Designing a minibinder against aspartate 1-decarboxylase

Target, aspartate 1-decarboxylase: MTVLKSKLHNARVTHALKDYEGSVALSPELIKLGKFSMHEQVHLWNITQGTRLITYVMEYEGNEEGIICVNGAAAHKANPGDRIILATFAEINSQESKDWKPLIVIMNKNNTQKG

Starting binder, 71 residues: GESEFYEYYEKLSIEELEAERAEMLEQDVEGAERGLKVVEDPEEYRAQFASGMAQTKREFEEMIEAKRAAQ

Modelled complex:
């Protein structure tokens, strides 16, 4: 069965670049915080616009922290300043599901972990 | 899901929830000012944003009302 693996809730889009390959580029500490992997499929739920898209994780190559850069065609559905949820899913069996606990991270406006 | 989101806020007092609501809405306005500079259809974006803000306000009000009812 497919279940929620992890999410970064109330994150903020920092950049939207239409002329790049479709992805969401995250600074390394955000990838670690959400327990994401490079190239992992990620759902972007846009709270500001009420829209949803599916893309994949890439590492942001700069040195800045708190970066969420939506690239490519997805940039038409995500603007700088938008409040979003980044969510990943896992395939598990019924035995695993009995004790399954998704990772939920609530974010501050600067894309750091709240509480 | 949704129940885990409420668990985080469940530990906050009513005063803390009211402060969180005000801060979240202020941040959403600030974010929308950035988005308005780059969107192709500003009127559509404003309408989407207004709808999202209304939903956020309702979510906080529901949490506050639930906490009042539990007291």
């Amino acid at each position: 069965m497919t279940v929620l693996k992890s999410k970064l809730h109330n994150a903020r889009v920092t950049h939207a670049l239409k002329d790049y390959e479709g992805s969401v580029a995250l600074s390394p500490e955000l990838i670690k915080l959400g327990k994401f992997s490079m190239h992992e499929q990620v759902h972007l739920w846009n709270i500001t616009q009420g829209t949803r898209l599916i893309t994949y994780v890439m590492e942001y190559e700069g040195n800045e922290e708190g970066i969420i850069c939506v690239n490519g065609a997805a940039a038409h559905k995500a603007n700088p300043g938008d409040r979003i949820i980044l969510a990943t899913f896992a395939e598990i069996n019924s035995q695993e599901s009995k004790d399954w606990k998704p990772l939920i991270v609530i974010m501050n406006k600067n894309n750091t972990q709240k509480g | 899901g949704e129940s885990e989101f409420y668990e985080y806020y469940e530990k906050l007092s009513i005063e803390e929830l009211e402060a969180e609501r005000a801060e979240m809405l202020e941040q959403d306005v600030e974010g929308a000012e950035r988005g308005l500079k780059v969107v192709e259809d500003p009127e559509e974006y404003r309408a989407q944003f207004a709808s999202g803000m209304a939903q956020t306000k309702r979510e906080f009000e529901e949490m506050i009302e639930a906490k009042r009812a539990a007291q």

The site spanned target strands bearing Lys7, His9, Asn10, Arg12, Asp82, Arg83, Ile104 and Ile106, and loops bearing Thr48, Gln49, Asn79, Pro80, Lys109 and Lys114. All structures and outcomes described here were computed, and none was measured. Each mutant was built on the template, the best design up to that point, and its edits were kept only where stated.

1. Glu4Tyr/Tyr45His changed a binder loop residue lying against target Ile104, and a helix 3 tyrosine that touched target Thr48 and Gln49 and hydrogen-bonded to Asp82. The pair was likely a large setback. No reliable binding arrangement emerged, and neither edit could be blamed alone.

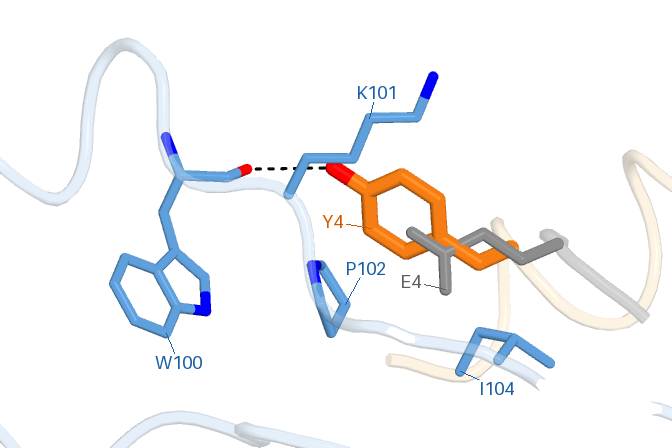
Glu4Tyr near target Pro102 and Ile104, with the old side chain gray, the new one orange and target residues blue. In every panel, a dashed line is a polar contact in that particular model; a bond that most other predictions lack is treated as absent in the text.

2. Gln27Tyr/Gly35Val altered helix 2, where the glutamine touched target Lys109 and the glycine formed a backbone-to-backbone hydrogen bond with target Pro80. Introducing these edits greatly decreased predicted affinity. The binder's placement became uncertain; a branched valine may not fit where the backbones meet.

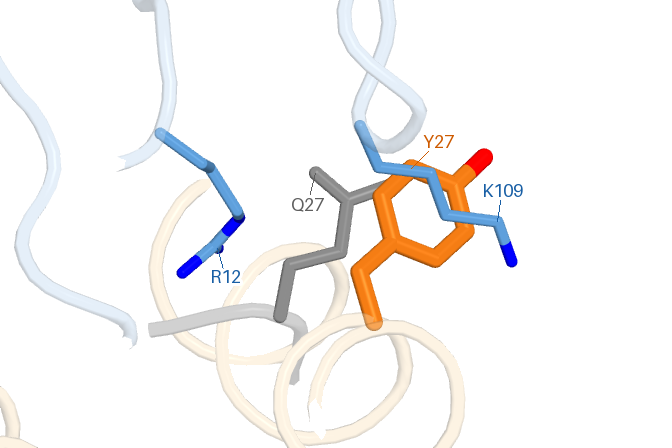
Gln27Tyr near target Arg12 and Lys109.

3. Met24Gln replaced a helix 2 methionine resting on target Arg83. It left the design a weaker binder in the model. Glutamine kept that contact and hydrogen-bonded to target Asn10, while binder Glu30 gained a salt bridge to target Lys109. These gains did not explain the decline.

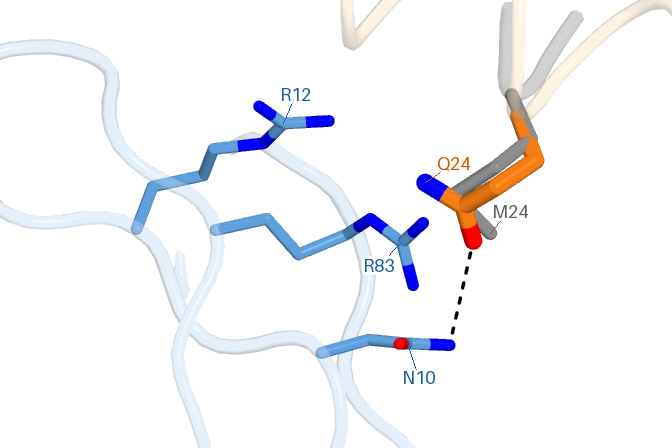
Met24Gln near target Asn10, Arg12 and Arg83.

4. Gln27Trp/Tyr45Lys replaced the glutamine beside target Lys109 and the tyrosine bonded to target Asp82. Predicted affinity afterwards was sharply reduced. No dependable complex was obtained; tryptophan's bulk, the loss of the tyrosine ring, or both could have been responsible.

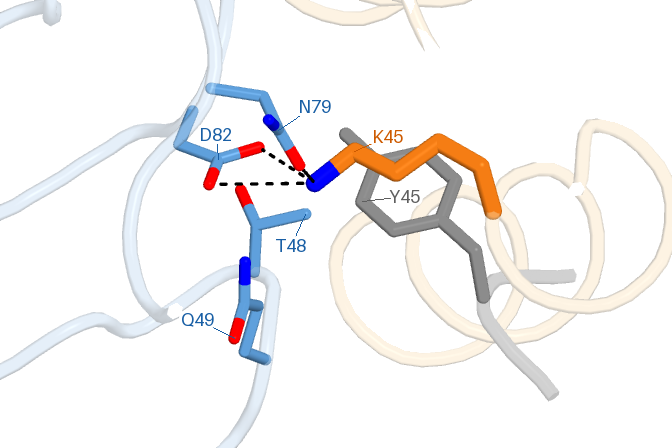
Tyr45Lys near target Thr48, Gln49, Asn79 and Asp82.

5. Gln27Asp changed only the glutamine touching target Lys109. With this edit, recognition of the target was predicted to improve, and the mutant became the template. Both Asp27 and binder Glu30 formed salt bridges to that lysine, suggesting that its positive charge favored a carboxylate over a neutral amide.

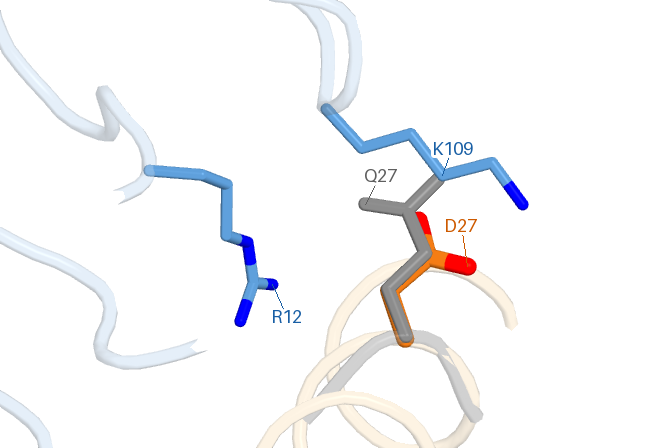
Gln27Asp near target Arg12 and Lys109.

6. Arg34Lys/Val39Pro altered a helix 2 arginine that touched target Pro80 and hydrogen-bonded to the Thr14 backbone, and a loop valine that grazed target Asn79. This was likely a major setback. The binder could not be placed reliably. Lysine may have lacked arginine's reach, or proline may have distorted the loop.

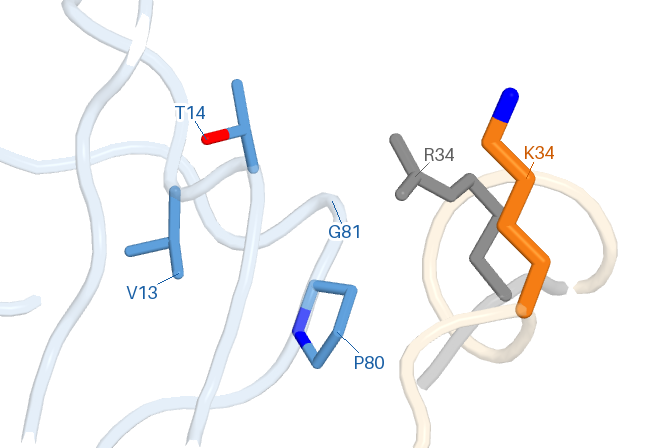
Arg34Lys overlaid on the template's pose, near target Thr14 and Pro80.

7. Ser3Tyr enlarged a loop residue with no persistent target contact. Introducing it left predicted affinity essentially unchanged. Tyr3 hydrogen-bonded to target Arg83, and binder Tyr6 to target His9, but such bonds may merely have replaced bonds to water.

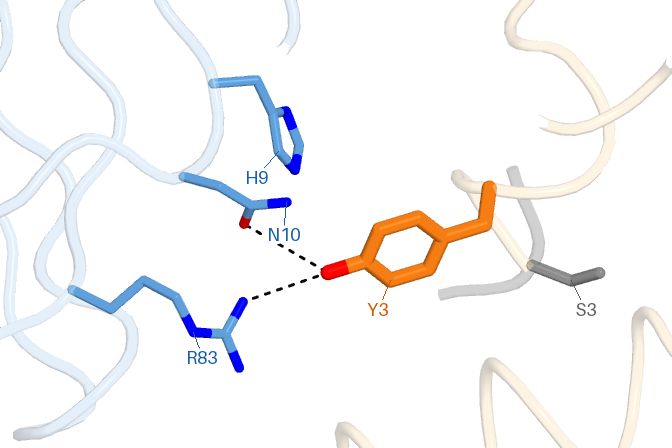
Ser3Tyr near target His9, Asn10 and Arg83, with the template overlaid on the new pose.

8. Gly35Met/Tyr45Thr replaced the binder's hydrogen-bond partners for target Pro80 and Asp82. It left a much weaker predicted binder, with no well-defined position on the target. Methionine may have crowded the backbone contact, and threonine was probably too short to stand in for tyrosine.

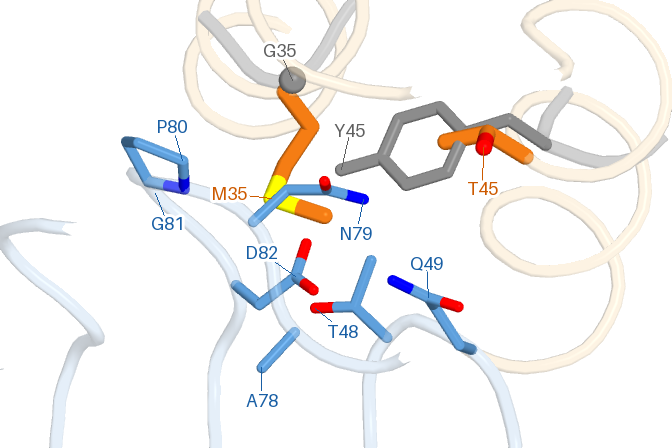
Gly35Met/Tyr45Thr overlaid on the template's pose, near target Gln49, Pro80 and Asp82.

9. Phe5Asp/Met24Leu changed a loop phenylalanine with no stable contact in this template, and the methionine lying against target Asn10 and Arg83. Computed affinity afterwards was about the same. Leucine preserved both contacts. New salt bridges, from binder Asp5 to target Lys7 and binder Glu23 to target Lys114, brought no evident net benefit.

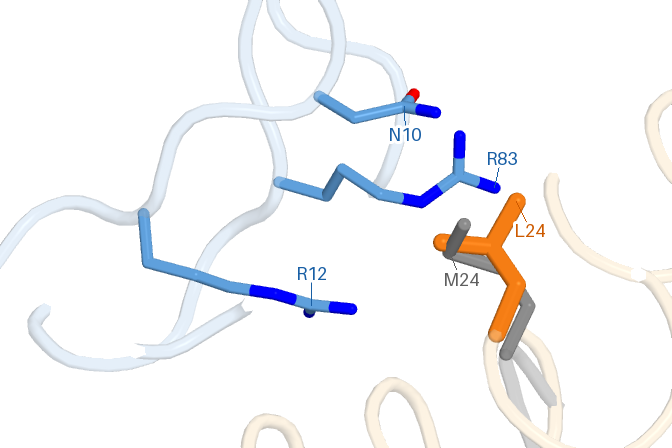
Met24Leu near target Asn10, Arg12 and Arg83.

10. Asp27Ser replaced the aspartate paired with target Lys109. With this edit, recognition was expected to deteriorate. Serine still touched the lysine but formed no salt bridge, supporting the inference that aspartate helped through its charge and not simply its shortness.

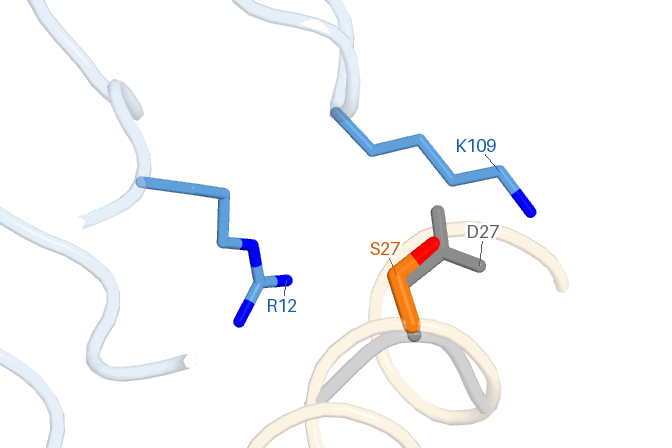
Asp27Ser near target Arg12 and Lys109.

11. Gly35Tyr/Thr56Gln changed the glycine at target Pro80 and a helix 3 threonine hydrogen-bonded to target Arg83. The combination was likely a severe setback, and it yielded no credible complex. Every replacement of Gly35 had fared this way, suggesting little room for a side chain, although each came with a second edit.

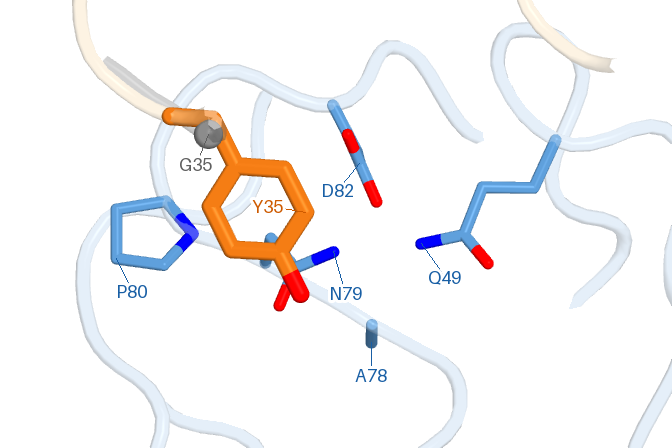
Gly35Tyr overlaid on the template's pose, near target Asn79, Pro80 and Asp82.

12. Tyr6Arg/Gly31Lys altered a loop tyrosine that hydrogen-bonded to target Lys7 and covered His9, Ile104 and Ile106, and a helix 2 glycine skimming target Pro80 and Gly81. Introducing the pair greatly decreased modelled affinity. The binder sat differently, and neither new residue held a lasting contact. Lost aromatic packing and added positive charge near a basic surface were plausible causes.

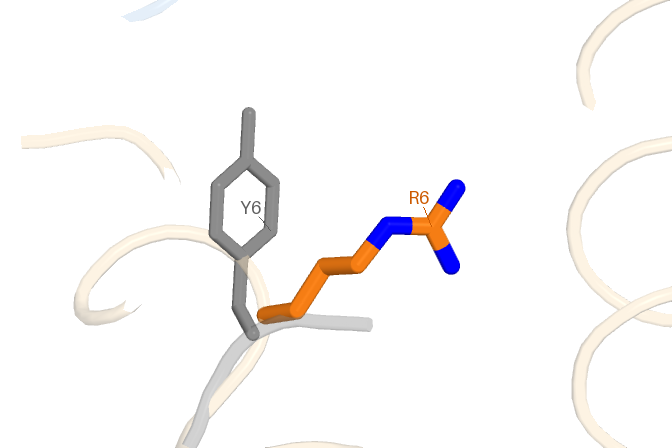
Tyr6Arg with the template overlaid on the new pose and no target residue close enough to draw.

13. Asp28Trp replaced the helix 2 aspartate that formed salt bridges with target Arg12 and Arg83. This single edit left a far weaker predicted binder, whose placement was unresolved. A bulky, neutral indole cannot balance the arginines' charge, so the aspartate was probably an anchor.

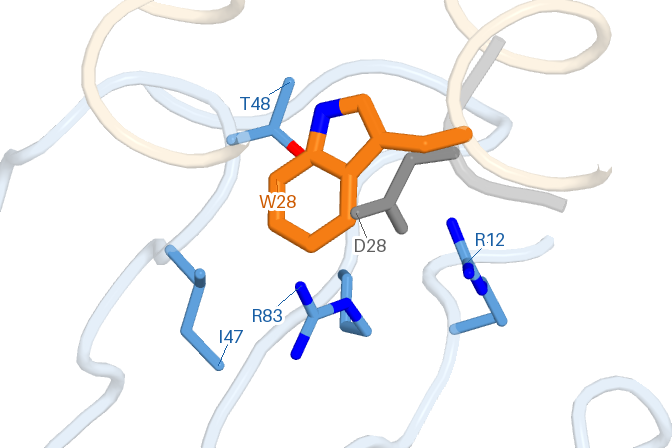
Asp28Trp overlaid on the template's pose, near target Arg12 and Arg83.

14. Tyr45Phe/Phe49Ser changed two helix 3 rings resting on target Thr48, the tyrosine also reaching target Gln49 and Asp82. Predicted affinity afterwards was strongly reduced. Phe45, lacking the hydroxyl, lost the hydrogen bond and kept only the Thr48 contact, while Ser49 scarcely reached that threonine. Both polar and packing losses probably contributed.

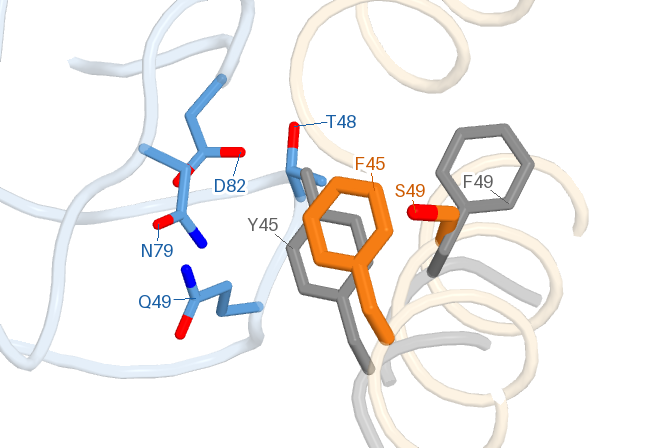
Tyr45Phe/Phe49Ser near target Thr48, Gln49, Asn79 and Asp82.

15. Tyr8Asp/Tyr9Lys replaced two helix 1 tyrosines lying on target Ile106; the first also touched target Lys114, and the second hydrogen-bonded to target Asn10. With these edits, recognition was predicted to deteriorate greatly. No trustworthy arrangement remained, perhaps because charged side chains made poor partners for the nonpolar isoleucine.

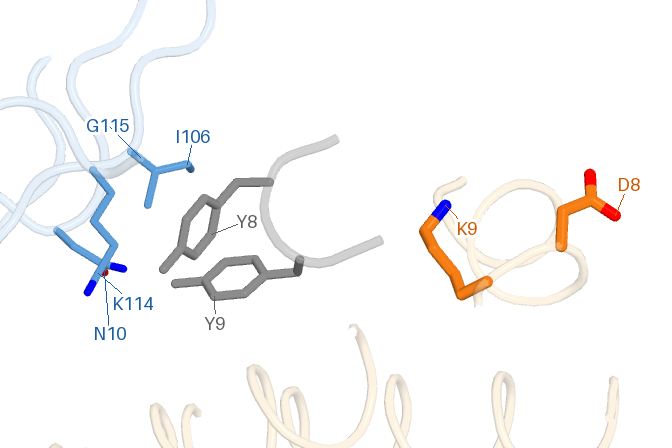
Tyr8Asp/Tyr9Lys overlaid on the template's pose, near target Asn10, Ile106 and Lys114.

16. Val39Ala/Gln48Lys altered the loop valine grazing target Asn79 and a helix 3 glutamine resting on target Gln49. The pair was likely a large improvement, and the mutant became the template. The edited residues kept their contacts, but binder Gly35 gained a backbone hydrogen bond to target Asn79, binder Val38 met target Pro80, and binder Glu40 met target Lys18. Binder Tyr45 lost contact with target Thr48. The smaller alanine may have let the loop settle closer, though neither edit was tested alone.

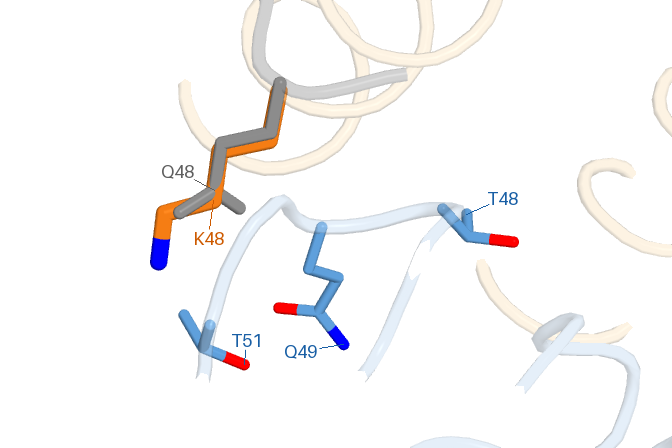
Gln48Lys near target Thr48, Gln49 and Thr51.

17. Gly31Ala/Ala39Val added a methyl group where glycine skimmed target Arg12, Pro80 and Gly81, and restored valine beside target Asn79. Introducing both sharply decreased predicted affinity. Ala31 lay against target Gly81, while binder Gly35 and Val38 lost their contacts with target Asn79, and binder Glu40 left target Lys18. Extra bulk at either position may have lifted this segment away.

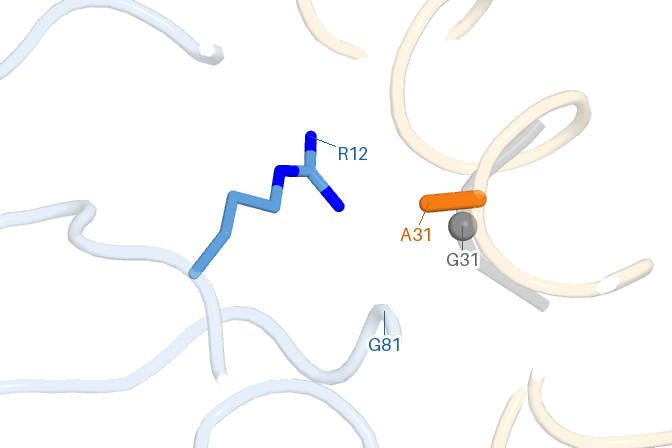
Gly31Ala near target Arg12 and Gly81.

18. Met24Gln again replaced the methionine on target Arg83, now in the newer template. It left an about equally good binder by prediction. Glutamine kept that contact and hydrogen-bonded to target Asn10, while binder Glu40 lost contact with target Lys18. The contacts did not explain why the edit was tolerated this time.

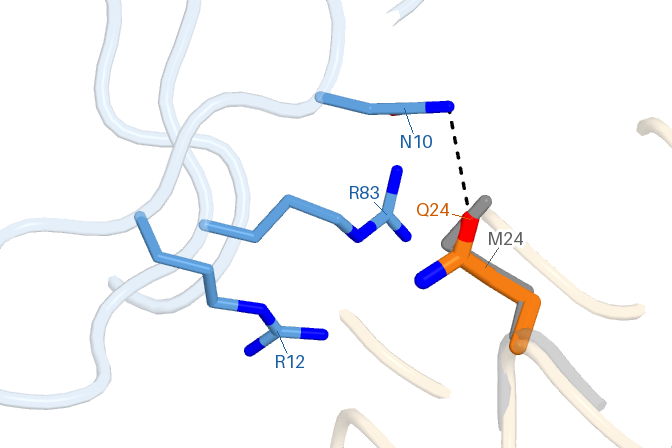
Met24Gln beside target Asn10, Arg12 and Arg83.

The best design was mutant 16, which carried Gln27Asp/Val39Ala/Gln48Lys and was predicted to bind far better than the starting binder, with a confidently modelled interface.

Final sequence: GESEFYEYYEKLSIEELEAERAEMLEDDVEGAERGLKVAEDPEEYRAKFASGMAQTKREFEEMIEAKRAAQ

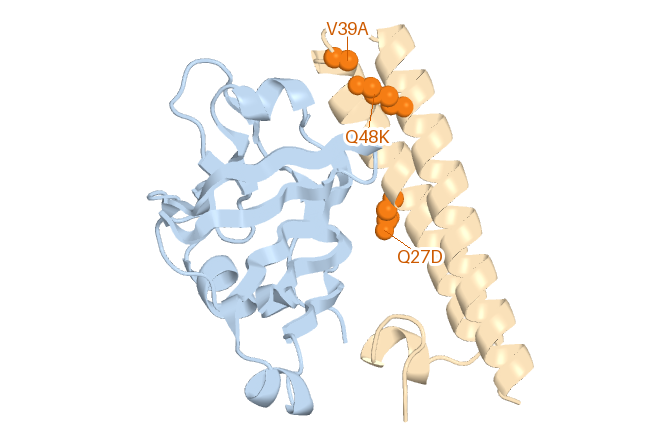
The final complex, with the target pale blue, the binder pale orange and side chains differing from the start as orange spheres.

Overall, the predictions favored short acidic side chains on binder helix 2: Asp28 against target Arg12 and Arg83, and Asp27, accompanied by Glu30, against target Lys109. Single edits supported both aspartates. Extra polar contacts from binder positions 3, 5 and 24 gave no evident advantage, and methionine or leucine appeared adequate at 24.

The remaining preferences rested on paired edits and were less certain. Along target Asn79 to Gly81, the predictions favored a close approach, with glycine at binder positions 31 and 35, Arg34 retained, and Ala39 together with Lys48. They also favored binder aromatics on either side: Tyr6, Tyr8 and Tyr9 around target Ile104, Ile106 and Lys114, Tyr45 with its hydroxyl for target Asp82, and Phe49 on target Thr48. The changes to avoid, by prediction, were neutralizing either aspartate, adding bulk at the glycines, and trading these rings for small or charged side chains.